User: How does this nanobody sit on its target, the Ig-like V-type domain of human butyrophilin-like protein 2?

Target: AGLGSAPSIHMEGPGESGVQLVCTARGWFPEPQVYWEDIRGEKLLAVSEHRIQDKDGLFYAEATLVVRNASAESVSCLVHNPVLTEEKGSVIS

Starting nanobody: QLQLVESGGGLVQPGGSLRLSCEASGFTFSVATLAWYRQAPGKQRELVAFILRNGSTNYADSVKGRFTISRDNAKNTVYLQMNSLRPEDTAIYYCAKIIPSAGEGTALEWGKGTPVTVSS

Structure prediction before any mutation:
Amino acid sequence: AGLGSAPSIHMEGPGESGVQLVCTARGWFPEPQVYWEDIRGEKLLAVSEHRIQDKDGLFYAEATLVVRNASAESVSCLVHNPVLTEEKGSVIS
Amino acid sequence: QLQLVESGGGLVQPGGSLRLSCEASGFTFSVATLAWYRQAPGKQRELVAFILRNGSTNYADSVKGRFTISRDNAKNTVYLQMNSLRPEDTAIYYCAKIIPSAGEGTALEWGKGTPVTVSS
């Protein structure tokens, strides 16, 4: 079993639809779930998701959220692995 | 609007027990990680315990074996059962909704706190 990283959040420059927030997690086994939530715990729809398994069997996962509202509440990215009963997250304001 | 309301604090003798309750609203309780923190006078607020959505728990070493965190999703309530209380457990106890991270958590919302005093 691999206890991977807490997720990292990276902001990428404004696009046509707004600012992209990219959440990444690496080093997990078995495959984790990575997703975005608002402050109330409601899932936010990611515009893209990617998962890659490396040659050692560990997973990299990412989920991208587009934010249009500059005054939006904090959003959180969570990495959850139900097999390992592990959950780690990061918050961006 | 996120809200956390603690109750159950009070004055108790060493060796005694208290059960704290925290009623939550304004968020999806069943998927949240709930935590208890405490802050003694002159000290930093410290994590006491947290409970994940699936019921898995984590405890600070100082309370392990004496305190039990539990949740009742039907009542949107998280509990802290505190047994074998010691004077060093004297603090204001806070309920929080957290995002767990390595070794700690980031609180998204705090309760107002409920005071617990352990003294003769």

Model: The structures and outcomes here are all computed, with no measured affinities behind them. In the nanobody's CDR3, I99 lies against target strand residues S76, L78, G89 and V91. Binder T106 and L108 also cover V91, while P100 pairs its backbone with target G89.

Along a target loop, binder L2 rests on I39 and K97 hydrogen-bonds to that residue's backbone. In CDR1, F27 leans on target R40, and T28 hydrogen-bonds to the R40 backbone and to E42. From CDR2, R53 forms salt bridges with target E37 and E87 and a hydrogen bond with Y35.

User: With that as the template, what does G26->D/N54->L do?

Model: The calculation strongly disfavors it. Originally, G26 in CDR1 grazes target R40, and N54 in CDR2 grazes target T85. The mutant has no reliable modelled placement, and this pair cannot separate the two effects.

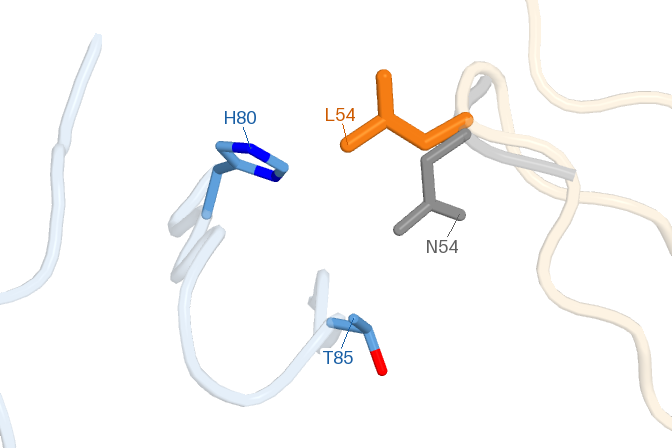
N54->L overlaid on the template pose near target H80 and T85, with the old side chain gray, the new one orange and target residues blue. Dashes in these pictures mark polar contacts in a single prediction; the text counts only contacts that most of the models share.

User: What about G26->R/L52->F?

Model: It is predicted to bind far more weakly. Both mutations enlarge residues that only brush the target, at R40 and T85 respectively. Crowding is plausible, but there is no dependable pose to check.

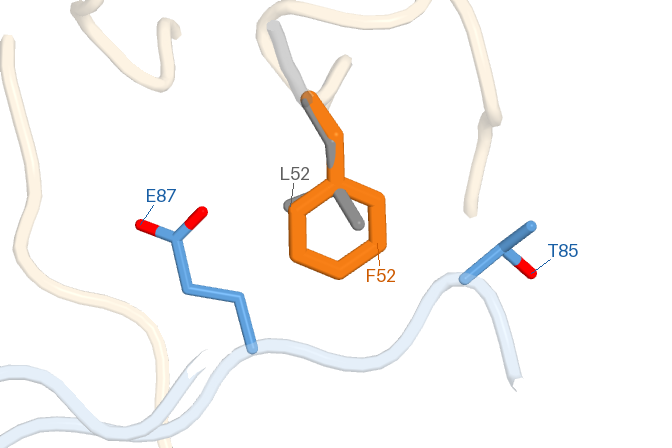
L52->F overlaid on the template pose near target T85 and E87.

User: And S56->H/I99->D?

Model: This pair is heavily disfavored, and its placement is uncertain. S56 in CDR2 only skims target T85, whereas I99 covers hydrophobic target L78 and V91. Burying a charge there is probably costly, though neither mutation is isolated.

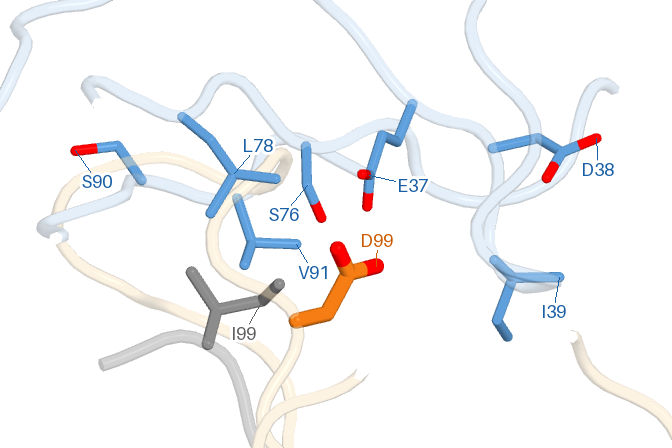
I99->D overlaid on the template pose near target S76, L78 and V91.

User: How does L52->Y fare?

Model: Predicted binding is weaker. The leucine lightly touches target T85, and the larger tyrosine may not fit this CDR2 loop, though the mutant's pose is too uncertain to tell.

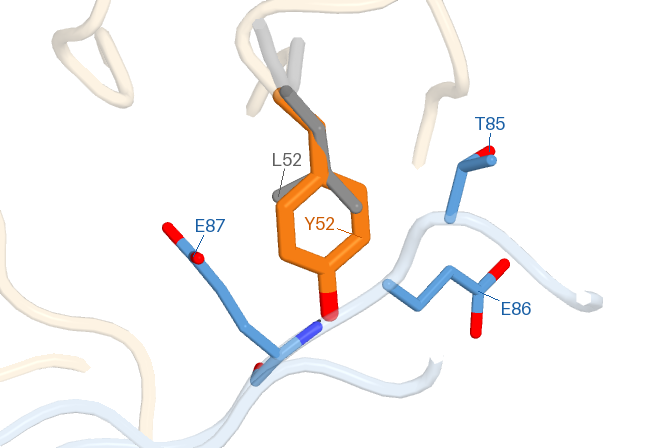
L52->Y beside target T85, E86 and E87.

User: What happens with A102->G?

Model: The calculation favors it, and it becomes the template. This CDR3 alanine has no consistent target contact, while glycine just reaches target K88. So little contact explains little, but glycine may let the loop settle more comfortably.

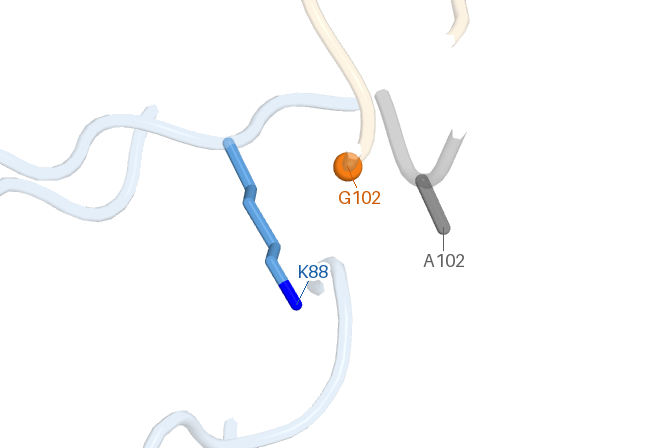
A102->G beside target K88.

User: And next door, S101->F?

Model: That mutant is predicted to bind much more weakly. The serine sits lightly against target A6, K88 and G89. Phenylalanine yields no trustworthy pose, perhaps because its large, wholly nonpolar ring fits poorly there.

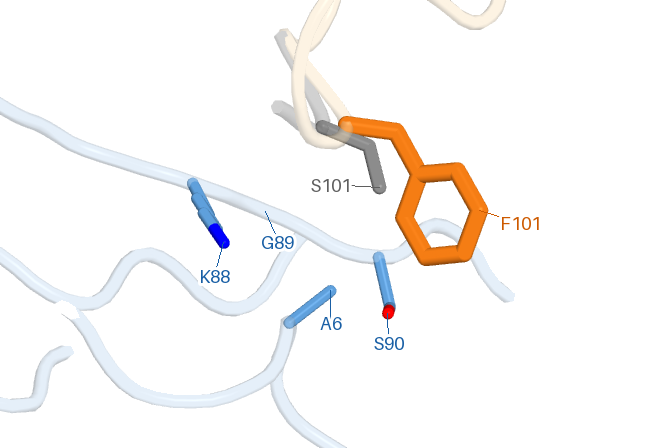
S101->F near target A6, K88, G89 and S90.

User: What does G26->R do alone?

Model: It is strongly disfavored, with no settled pose. The glycine borders target R40, so arginine could bring charge repulsion. Since the pair containing aspartate also loses, a need for glycine's small size or flexibility may be the broader explanation.

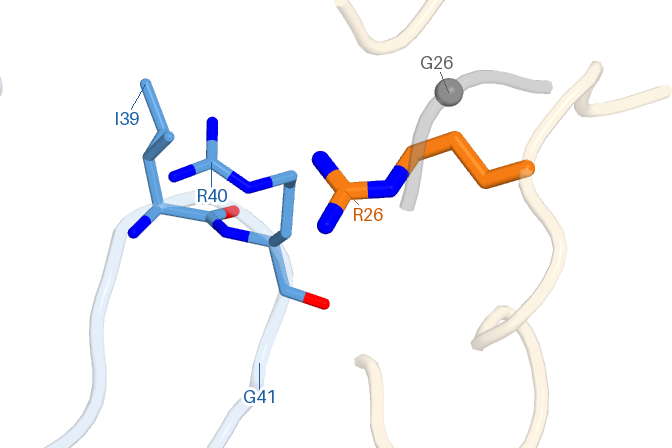
G26->R overlaid on the template pose near target I39, R40 and G41.

User: How about G102->N?

Model: Predicted binding is about unchanged, so the template keeps glycine. Asparagine turns a glancing contact with target K88 into a hydrogen bond, which may merely replace bonds to water.

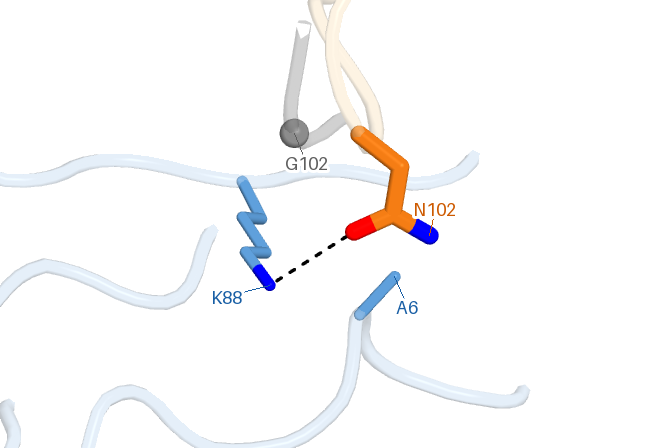
G102->N near target A6 and K88.

User: And T33->K?

Model: The calculation disfavors it by a wide margin. T33 in CDR1 just touches target E87, yet lysine cannot be placed convincingly despite its opposite charge. It may be too long for the space.

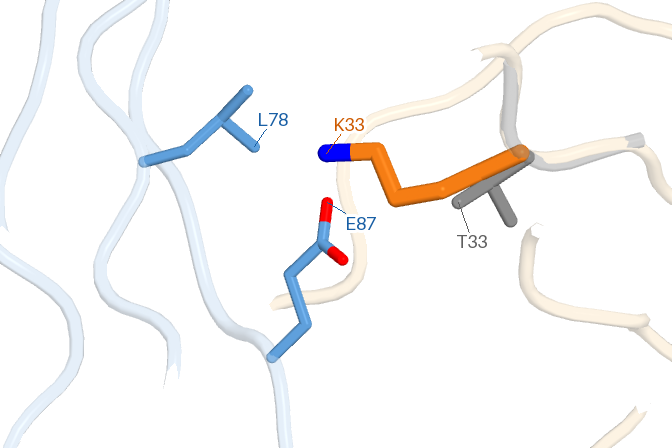
T33->K overlaid on the template pose near target L78 and E87.

User: What comes of V31->T/S101->H?

Model: This mutant is predicted to bind more tightly, and both mutations enter the template. Position 31 in CDR1 grazes target G41 either way. H101 rests against target A6 and hydrogen-bonds to the G89 backbone, where serine only brushes both. Unlike phenylalanine, histidine offers a polar ring, although the credit belongs to the pair.

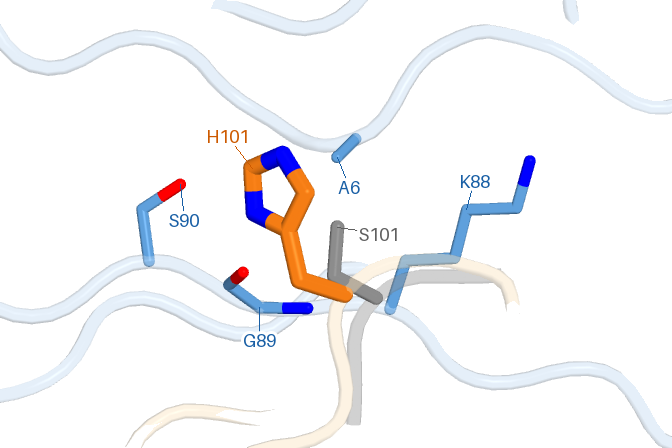
S101->H near target A6, K88, G89 and S90.

User: How does L52->Y do on this template?

Model: It is disfavored. Tyrosine lies against target E86 and E87, whereas leucine only skims T85 and E87. The fuller contact does not explain the loss.

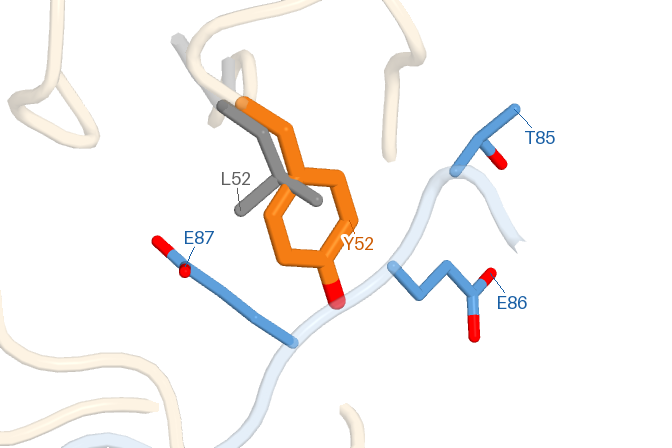
L52->Y near target T85, E86 and E87.

User: What about N54->G?

Model: Tighter binding is predicted, making this the template. Glycine gives up asparagine's faint contact with target T85, but its neighbors engage: L52 meets target E86, R53 meets H80, and S56 hydrogen-bonds to T85. The T28 hydrogen bond to target E42 and the R53 salt bridge to target E37 disappear. Glycine may allow CDR2 to reseat in a way that outweighs those losses.

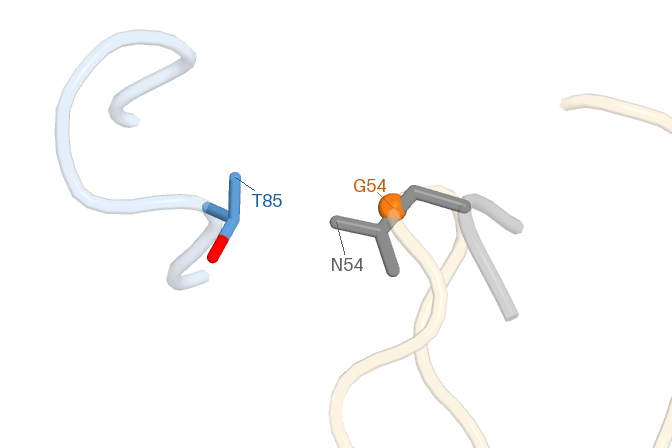
N54->G beside target T85.

User: And the reversion H101->S?

Model: The calculation is essentially indifferent, and H101 stays. Serine only brushes target A6 and G89, so histidine's firmer contact with A6 seems dispensable here. That cautions against crediting histidine for the earlier paired gain.

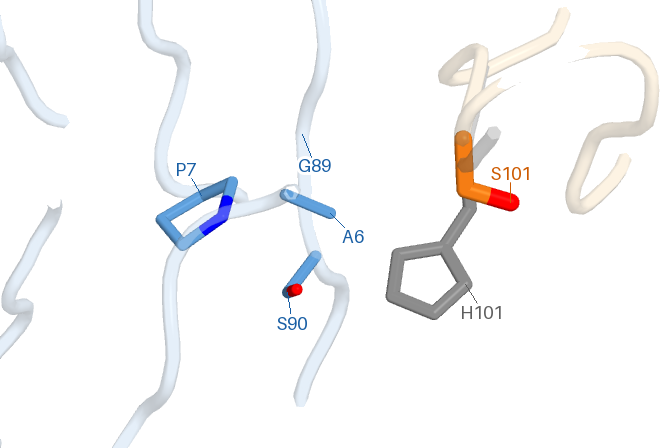
H101->S near target A6, P7, G89 and S90.

User: What does T106->W do?

Model: Predicted binding drops sharply. The compact threonine sits against target V91, and tryptophan leaves no reliable pose, suggesting too little room for its rings.

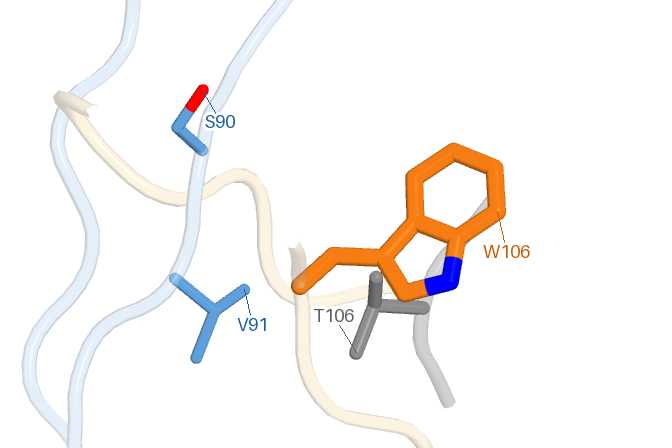
T106->W overlaid on the template pose near target S90 and V91.

User: How about L52->T/I99->P?

Model: It is strongly disfavored, with its placement unresolved. In the template, L52 contacts target E86 and E87, and I99 spans target S76, L78 and G89 through V91. Proline could shrink that coverage and distort CDR3, but the threonine may contribute too.

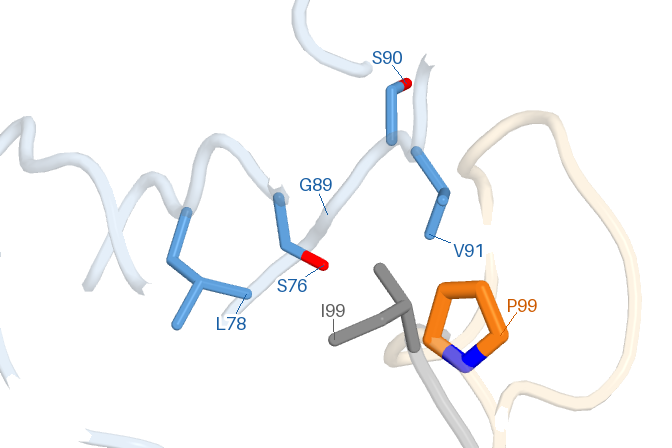
I99->P near target S76, L78, G89, S90 and V91.

User: And F27->E?

Model: Much weaker binding is predicted. Phenylalanine offers target R40 a broad aromatic surface. Glutamate could in principle pair with arginine, but no convincing pose emerges, so charge seems a poor substitute for the ring.

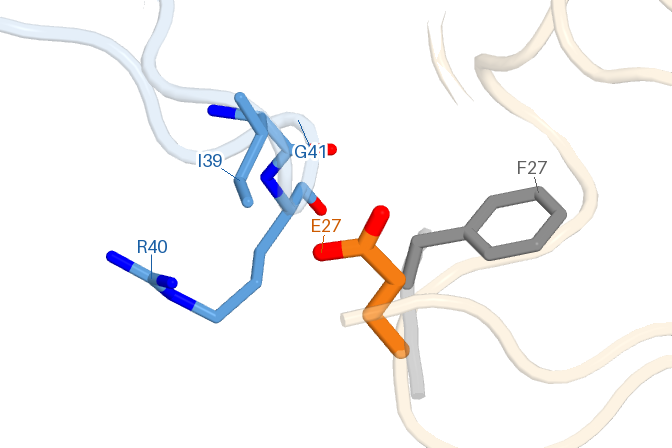
F27->E overlaid on the template pose near target I39, R40 and G41.

User: What happens with P100->E?

Model: The calculation heavily disfavors it. The backbone bond to target G89 survives, H101 gains a hydrogen bond to target S90, and S56 trades its bonds to target T85 for bonding to E86. These changes do not explain the loss. Lost proline rigidity or repulsion from target E87 might.

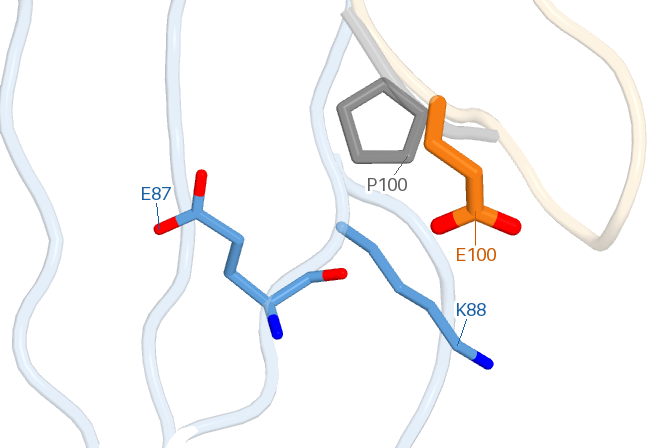
P100->E beside target E87 and K88.

User: What about F27->R?

Model: It is predicted to bind far more weakly, with no dependable pose. A positive charge replaces the ring beside target R40. Since both charges lose here, the missing aromatic ring is the likelier common cause.

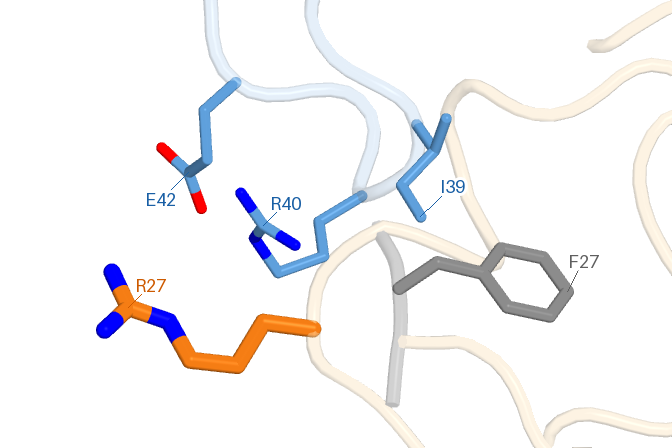
F27->R overlaid on the template pose near target I39, R40 and E42.

User: And L52->Y on the current template?

Model: Here it is favored and carried forward. Like leucine, tyrosine lies against target E86 and E87. Around it, T33 gains a hydrogen bond to target E87, and R53 settles against E87 while losing its bond to target Y35. S56 shifts its hydrogen bonding from target T85 to E86. Only N54->G separates this template from the last one to disfavor tyrosine, so glycine probably lets the loop accommodate the ring.

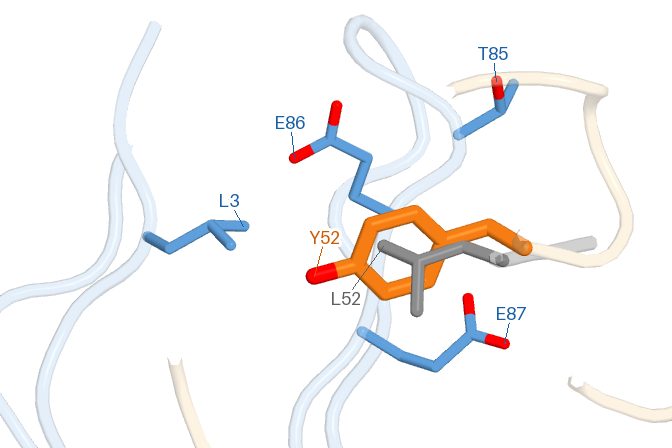
L52->Y near target L3, T85, E86 and E87.

User: Which design comes out best overall?

Model: The one carrying V31->T/L52->Y/N54->G/S101->H/A102->G. It is predicted to bind far more tightly than the start, with a confidently modelled interface.

Its sequence: QLQLVESGGGLVQPGGSLRLSCEASGFTFSTATLAWYRQAPGKQRELVAFIYRGGSTNYADSVKGRFTISRDNAKNTVYLQMNSLRPEDTAIYYCAKIIPHGGEGTALEWGKGTPVTVSS

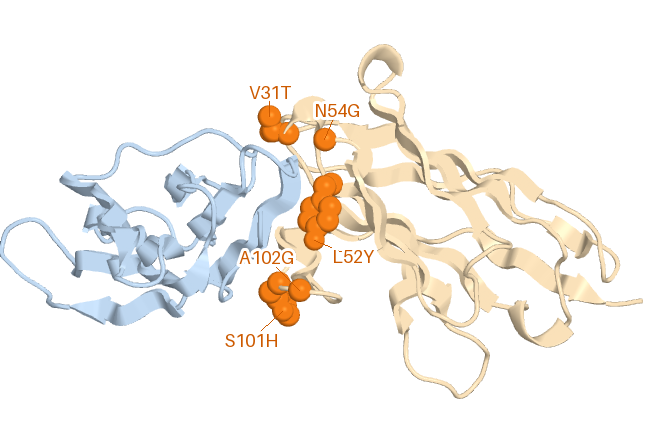
The final complex, with the target pale blue, the binder pale orange and side chains that differ from the start as orange spheres.

User: What does this target want from a binder?

Model: The predictions favor hydrophobic coverage of the target strands around L78 and V91, supplied by binder I99, compact T106 and L108, with P100 pairing its backbone to target G89. At the target's I39 and R40 loop, they favor aromatic F27 beside glycine at 26, supported by L2 packing and hydrogen bonds from T28 and K97.

Target E86 and E87 are best met by hydrogen bonds from binder T33 and S56 and packing from R53 and Y52, with the tyrosine favored only alongside G54. Binder position 102 suits glycine or asparagine, and 101 accepts histidine or serine.

The calculations argue against charged replacements for F27 or glutamate for P100, arginine at 26, lysine at 33, phenylalanine at 101 and tryptophan at 106. Aspartate and proline at 99 also look risky, though both appear only in pairs. Neither an opposite charge nor an added hydrogen bond guarantees tighter predicted binding.